# Designing a minibinder against an ACT domain-containing protein

The target is an ACT domain-containing protein from Bacillota.

Target sequence: MKNRIQKIDAFRITIERRKLARDEKSVQKIFKVLEECGIPCECMAINIDWLAIVMREEERWKVKRFVEQLNRELSNTDICINGKIVLLYLENGQMTSRRIGMLISSLAIQDVDIVMQRYIRCEDRLVIGTSVEDAGRAQEIIREVIASDYQA

Starting binder: GLFRRFRRLVRIFLRLEPPLRLAIRRLARRARGRRRYAAVAPYRLDGYSIRLLFVFRRDRRGRPRTRVFFILIPDDDPDDIELFTVFMYRR

Structure prediction before any mutation:
Amino acid sequence: MKNRIQKIDAFRITIERRKLARDEKSVQKIFKVLEECGIPCECMAINIDWLAIVMREEERWKVKRFVEQLNRELSNTDICINGKIVLLYLENGQMTSRRIGMLISSLAIQDVDIVMQRYIRCEDRLVIGTSVEDAGRAQEIIREVIASDYQA
Amino acid sequence: GLFRRFRRLVRIFLRLEPPLRLAIRRLARRARGRRRYAAVAPYRLDGYSIRLLFVFRRDRRGRPRTRVFFILIPDDDPDDIELFTVFMYRR
């Protein structure tokens, strides 16, 4: 079994609307518009008043349509296109909750700004989002943690 | 599909948000004076064993930034781990 870490260029869109997390209809509309625009969501984050969606850089050309359509369906909504991030894809890592916790903790202790994360079980794929500046170091830390854990 | 899964995660977040705010205040005191601090807390809700990883750090301007990473472990299928991120302060 081989562990490969791939780096994918991505970016973040932030959708802000008062008490968005409590407004299931508005959240449903956001996902509906994403689907209609054919935009795969790589990972996301939420707060009471906003939702952040991460998508691949190759999907950026679809953002204008997404923003225009979402503005038609939601009032009082601020949509901000944020800067570039890097997604680190780790496949076939035989992930457990303990290993994921170790990876996230090790990255945090070693000054990597983890901005997003996701696990996709059917692909055994862990996704770690970092800043562009931190991506190389994050990759090395992940490799080191996996190497030491698998020796047991 | 995807919306139903996300809606479940949001509902879990909304139910945990009040104790999360208290936990963040308490842990921020332990992080005082440190550039970076991390802590783990267990919870159980809606058929999940939930681990919260709190990460406290400061940005380049010295402003506090807290991220909470949810590791959700379904009781009926413990290998089907779900990860979810909450940003307490938007940047």

All structures and outcomes here are computed predictions, not laboratory measurements.

## Step 1: F70→L + F87→L

Binder strand residue F87 rests against target A45, W50 and V115, while binder F70 grazes target Q117. What happens when both rings become leucine?

Result: The pair comes out behind in the prediction, so the starting design remains the running best. L70 stays marginal, and L87 gains a backbone hydrogen bond with target I46 but loses V115. Leucine may fill this site less well, though the two substitutions are not separated.

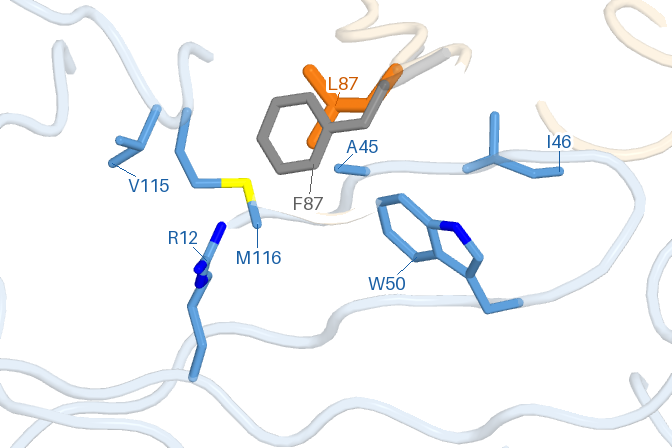
F87→L near target A45, W50 and V115, with the old side chain gray, the new one orange and target residues blue. Here and below, any dashes link polar atoms that lie close in one sampled model; the description keeps to bonds found in a majority of the models.

## Step 2: F84→T

On the binder's last strand, F84 leans on target I46 and hydrogen-bonds through its backbone to target Q117. How does threonine compare?

Result: The calculation disfavors it, and F84 stays. T84 keeps the hydrogen bond but not the I46 contact, suggesting that hydrophobic bulk matters here.

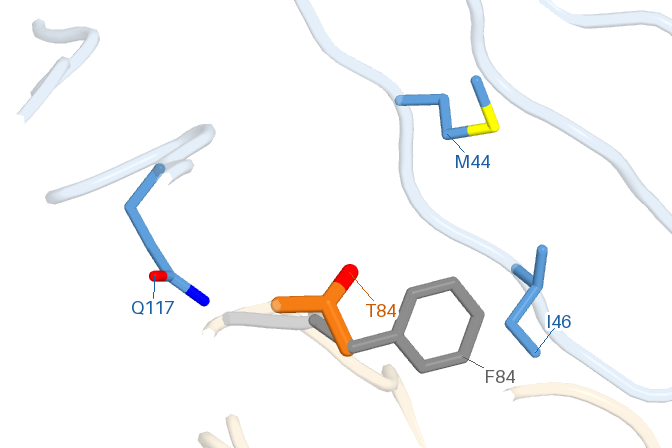
F84→T beside target M44, I46 and Q117.

## Step 3: D77→E + R90→N

In the binder's loops, D77 forms a salt bridge with target R121, while R90 pairs with target E16 and lies against W50. What follows from lengthening the acid and replacing the base with asparagine?

Result: The prediction comes out about level, and neither is kept. E77 preserves its bridge, whereas N90 loses E16 and only brushes W50, so R90's contacts appear dispensable here.

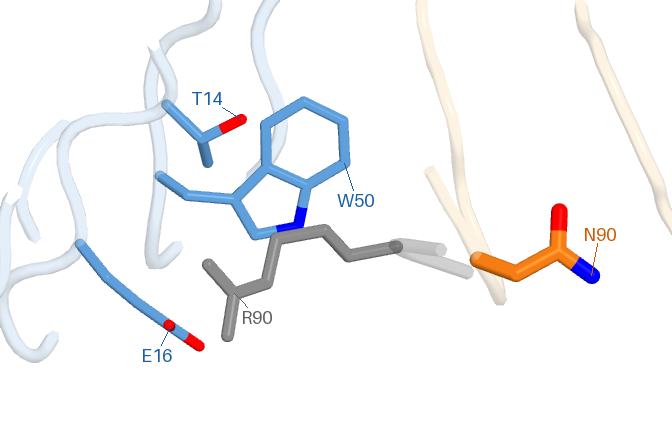
R90→N beside target T14, E16 and W50.

## Step 4: D80→E

Binder loop residue D80 touches target R121. Does a longer acid change anything?

Result: E80 comes out behind in the prediction and is dropped. It adds a salt bridge with R121, while binder M88 loses a backbone hydrogen bond to target N47. These contacts offer no clear explanation.

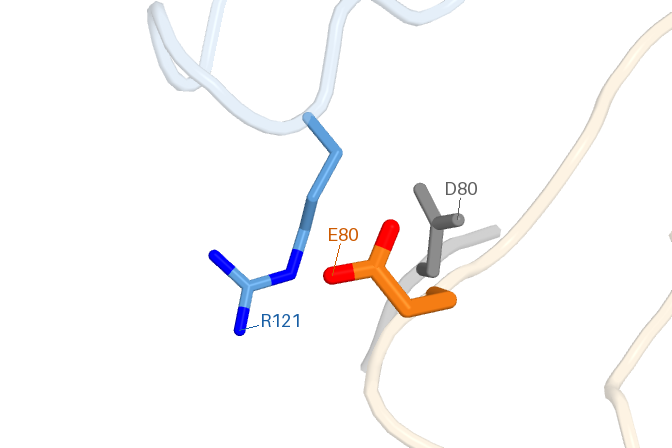
D80→E beside target R121.

## Step 5: R36→V

On the binder's first strand, R36 hydrogen-bonds to the backbone of target I109 and forms a salt bridge with target D111. How does valine fare?

Result: Favored by the calculation, it joins the running best. V36 simply touches D111. Valine's preference for strands may help, since the contacts do not explain the gain. Binder M88's hydrogen bond disappears here too, making it a doubtful cause of the previous setback.

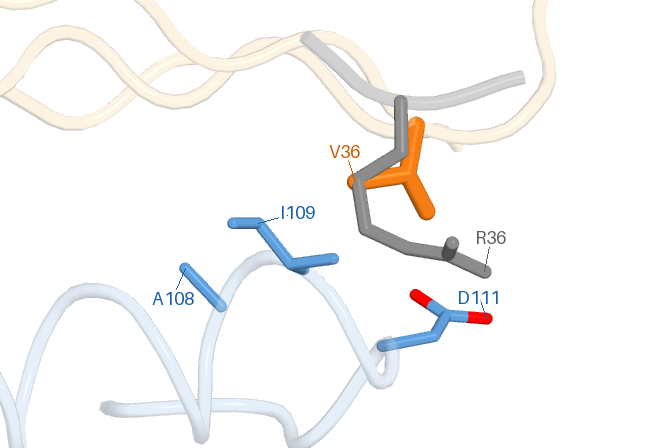
R36→V beside target A108, I109 and D111.

## Step 6: L2→Y + L53→I + L83→A

Binder helix residue L2 touches target F31. In the binder's sheet, L53 meets target I104, and L83 meets target I100 and Q117 through Y119. What if all three leucines change?

Result: The trio comes out ahead in the prediction and is carried forward. Y2 reaches target C41 and M44, and I53 adds target G101. A83 gives up I100 and R118 but forms a backbone hydrogen bond with Y119, while binder I71 now meets I100. A small residue at 83 may let the strands pair more closely, but no single substitution can take the credit.

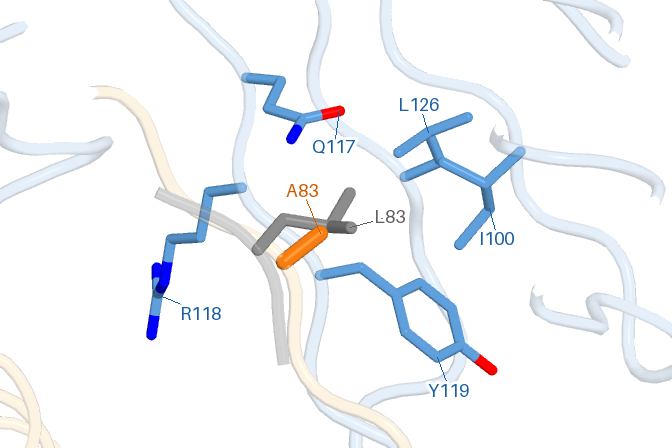
L83→A among target I100, Q117, R118 and Y119.

## Step 7: F70→E + F87→L

Binder F70 hydrogen-bonds through its backbone to target Q117, and binder F87 still sits against target A45, W50 and V115. What do glutamate and leucine do together?

Result: The calculation strongly disfavors them, and both are discarded. The binder shifts position. E70 keeps the backbone bond, but L87 leaves the ring's site for target N47, and the backbone bonds from binder positions 85 and 87 to target I46 vanish. Losing an aromatic anchor plausibly contributes, as may the new charge.

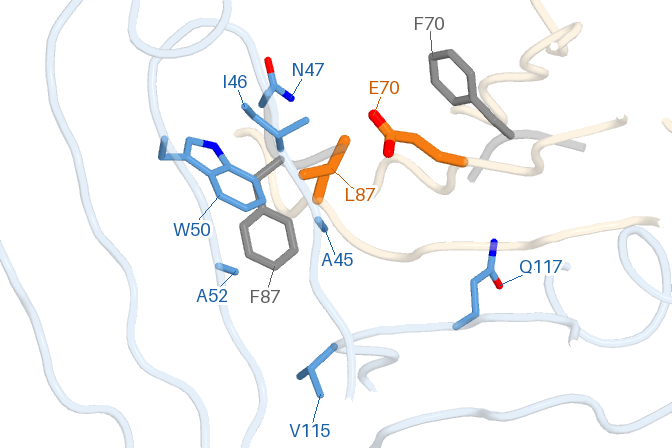
F87→L and F70→E with target A45, N47, W50, V115 and Q117.

## Step 8: R35→L

Binder loop residue R35 forms a salt bridge with target D111. What does a hydrophobic residue do in its place?

Result: Leucine comes out behind in the prediction, so R35 stays. L35 only skims target A108 and I109. The lost charge pair probably matters, even though the one at neighboring binder position 36 proves expendable.

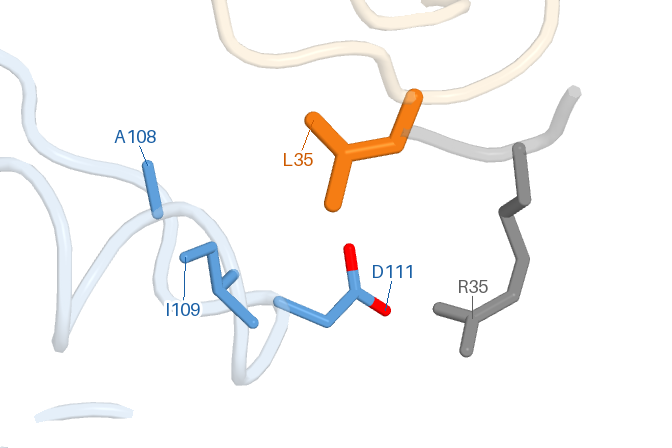
R35→L near target A108, I109 and D111.

## Step 9: I53→T + F87→Y

Binder I53 touches target G101 and I104, and binder F87 occupies the site at target A45, W50 and V115. What comes of placing a hydroxyl at each position?

Result: The calculation favors this design, which becomes the running best. T53 retains I104. Y87 keeps A45 and W50, adds target M116, and hydrogen-bonds to target R12 and the V115 backbone. A ring that also satisfies polar partners is an appealing explanation, although T53 may contribute.

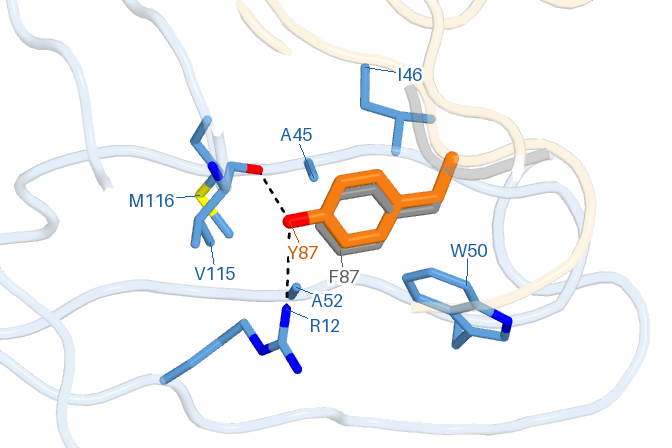
F87→Y among target R12, A45, W50, V115 and M116.

## Step 10: A38→V

Binder strand residue A38 scarcely reaches target A108 and I109. Does a larger side chain matter?

Result: The calculation has no real preference, and A38 remains. V38 settles against both residues, but contacts between binder F3 and target E24, and binder Y87 and target M116, disappear. The changes may cancel.

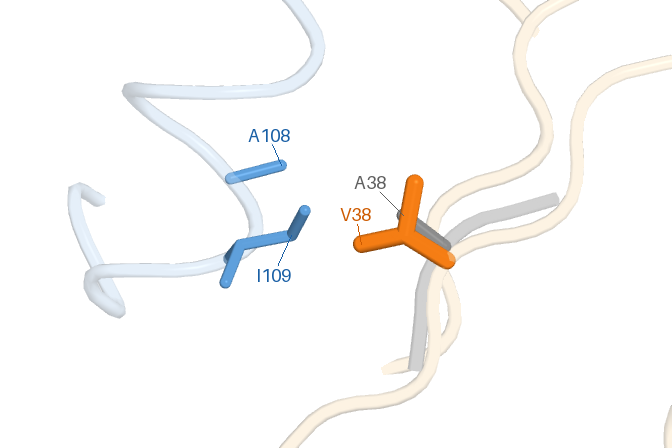
A38→V beside target A108 and I109.

## Step 11: A83→T + Y89→D

Binder A83 lies against target Q117 and Y119, while binder loop residue Y89 has no lasting partner. How do threonine and aspartate compare?

Result: They come out roughly even in the prediction and are not adopted. T83 touches target I100 and hydrogen-bonds to Q117 and the Y119 backbone, while D89's backbone bonds to target N47. Position 83 seems to tolerate a small polar residue.

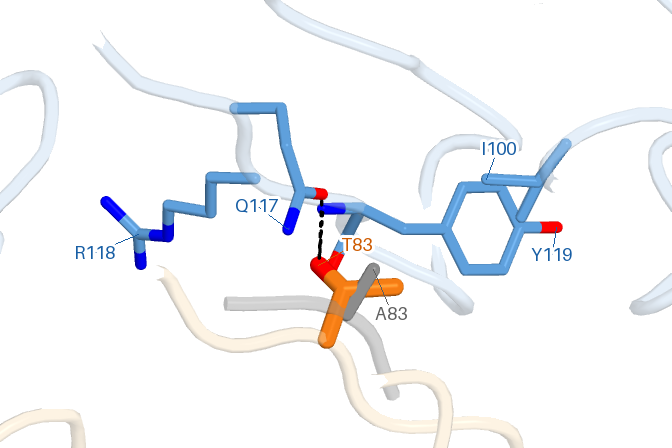
A83→T among target I100, Q117 and Y119.

## Step 12: A38→V + D79→R

Binder A38 lightly contacts target A108 and I109, and binder loop residue D79 grazes target R121. What if valine arrives together with a charge reversal?

Result: Neither ahead nor behind in the prediction, the pair leaves the running best unchanged. V38 again meets both hydrophobic residues. R79 puts a positive charge near R121, a repulsion that a loop can perhaps accommodate.

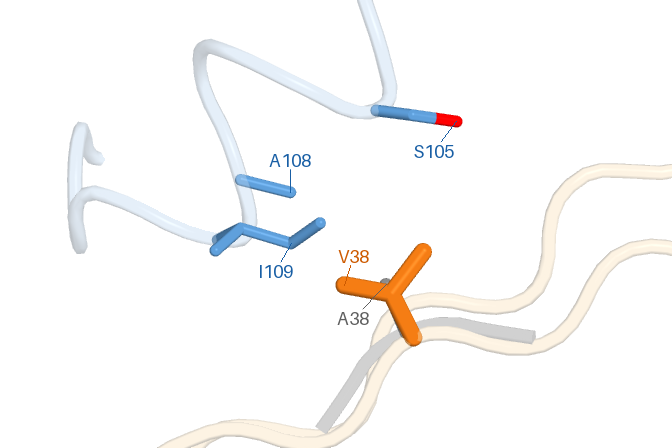
A38→V near target S105, A108 and I109.

## Step 13: V10→M + T85→N + Y87→F

Binder helix residue V10 touches target A21 and I46. Binder T85 touches target A45 and M116 and pairs backbones with I46, while binder Y87 hydrogen-bonds to target R12 and V115. Where do these three substitutions lead?

Result: The set is disfavored by the calculation and dropped. M10 adds target V27, but N85 loses A45 and the I46 pairing while bonding to V115, and F87 lacks the hydroxyl's bonds. Either strand substitution could be responsible, and M10 cannot be excluded.

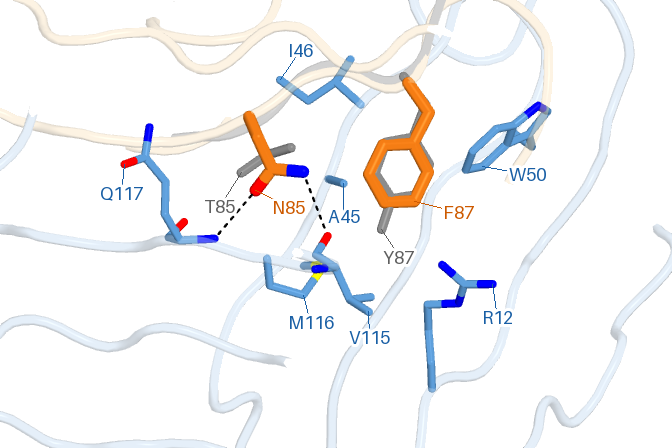
Y87→F and T85→N near target R12, A45, I46 and V115.

## Step 14: R7→A + F70→P + E82→Q

Binder helix residue R7 touches target E24. In the binder's sheet, F70's backbone bonds to target Q117, and E82 brushes target Y119 and I120. What happens with two charges removed and a proline introduced?

Result: The prediction comes out about level, and the running best stands. A7 has no stable contact, Q82 remains peripheral, and P70 keeps the backbone bond. Binder F3 loses target E24, V27 and Q28, while other helix contacts appear. The ring at 70 seems unnecessary.

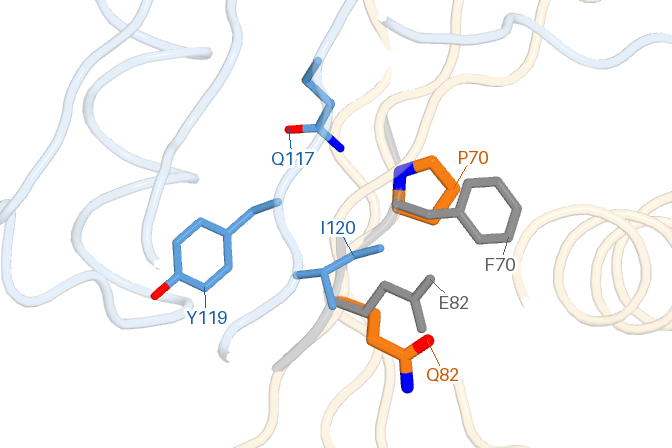
F70→P and E82→Q near target Q117, Y119 and I120.

## Step 15: L14→E + E17→L + A83→F

On the binder's helix, L14 touches target A21 and R22, and E17 touches target I48. Binder A83 pairs backbones with target Y119. What if the helix residues trade places and the alanine becomes phenylalanine?

Result: This design comes out far behind in the prediction and is discarded. E14 forms a salt bridge with R22 and meets I48 but loses A21, and L17 finds no steady partner. F83 reaches target I100, R118 and L126, yet loses the Y119 backbone bond. Its bulk may pry the strands apart, though the helix substitutions could also be costly.

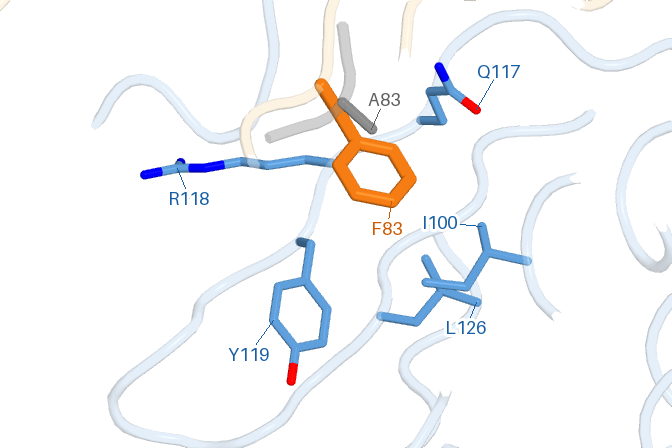
A83→F among target I100, R118, Y119 and L126.

## The overall best

The design from step 9 comes out far ahead of the start in the prediction. It carries L2→Y + R36→V + L53→T + L83→A + F87→Y, and its interface is modelled with confidence.

Final binder: GYFRRFRRLVRIFLRLEPPLRLAIRRLARRARGRRVYAAVAPYRLDGYSIRLTFVFRRDRRGRPRTRVFFILIPDDDPDDIEAFTVYMYRR

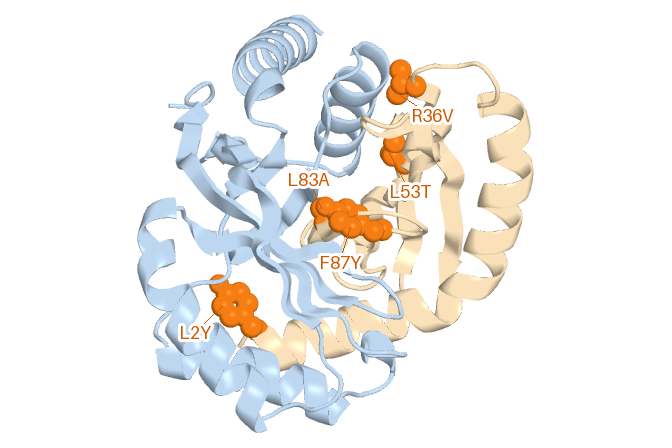
The final complex, with the target pale blue, the binder pale orange and side chains that differ from the start as orange spheres.

## What this target wants from a binder

The predictions favor a binder strand that pairs backbones with target I46 and Y119. Along it, they favor a large hydrophobic residue at 84 against I46. Combined substitutions also point to a small residue at 83, threonine at 85, and an aromatic ring at 87, preferably tyrosine reaching target R12 and the V115 backbone.

The favored design lays binder helix residues Y2, F3, F6, V10, F13 and L14 over the hydrophobic surface around target A21, V27, F31 and I46, while binder F69 covers target I104 and I114. None of these positions is tested alone. Near target D111 and D113, the calculation prefers arginine at binder position 35 and valine at 36, with the unvaried binder R57 and R65 supplying further salt bridges.

The predictions argue against shrinking the rings at 84 and 87, removing the charge at 35, lengthening the acid at 80 and, less certainly, adding a bulky ring at 83 or swapping the residues at 14 and 17. An extra contact or salt bridge does not by itself improve predicted binding.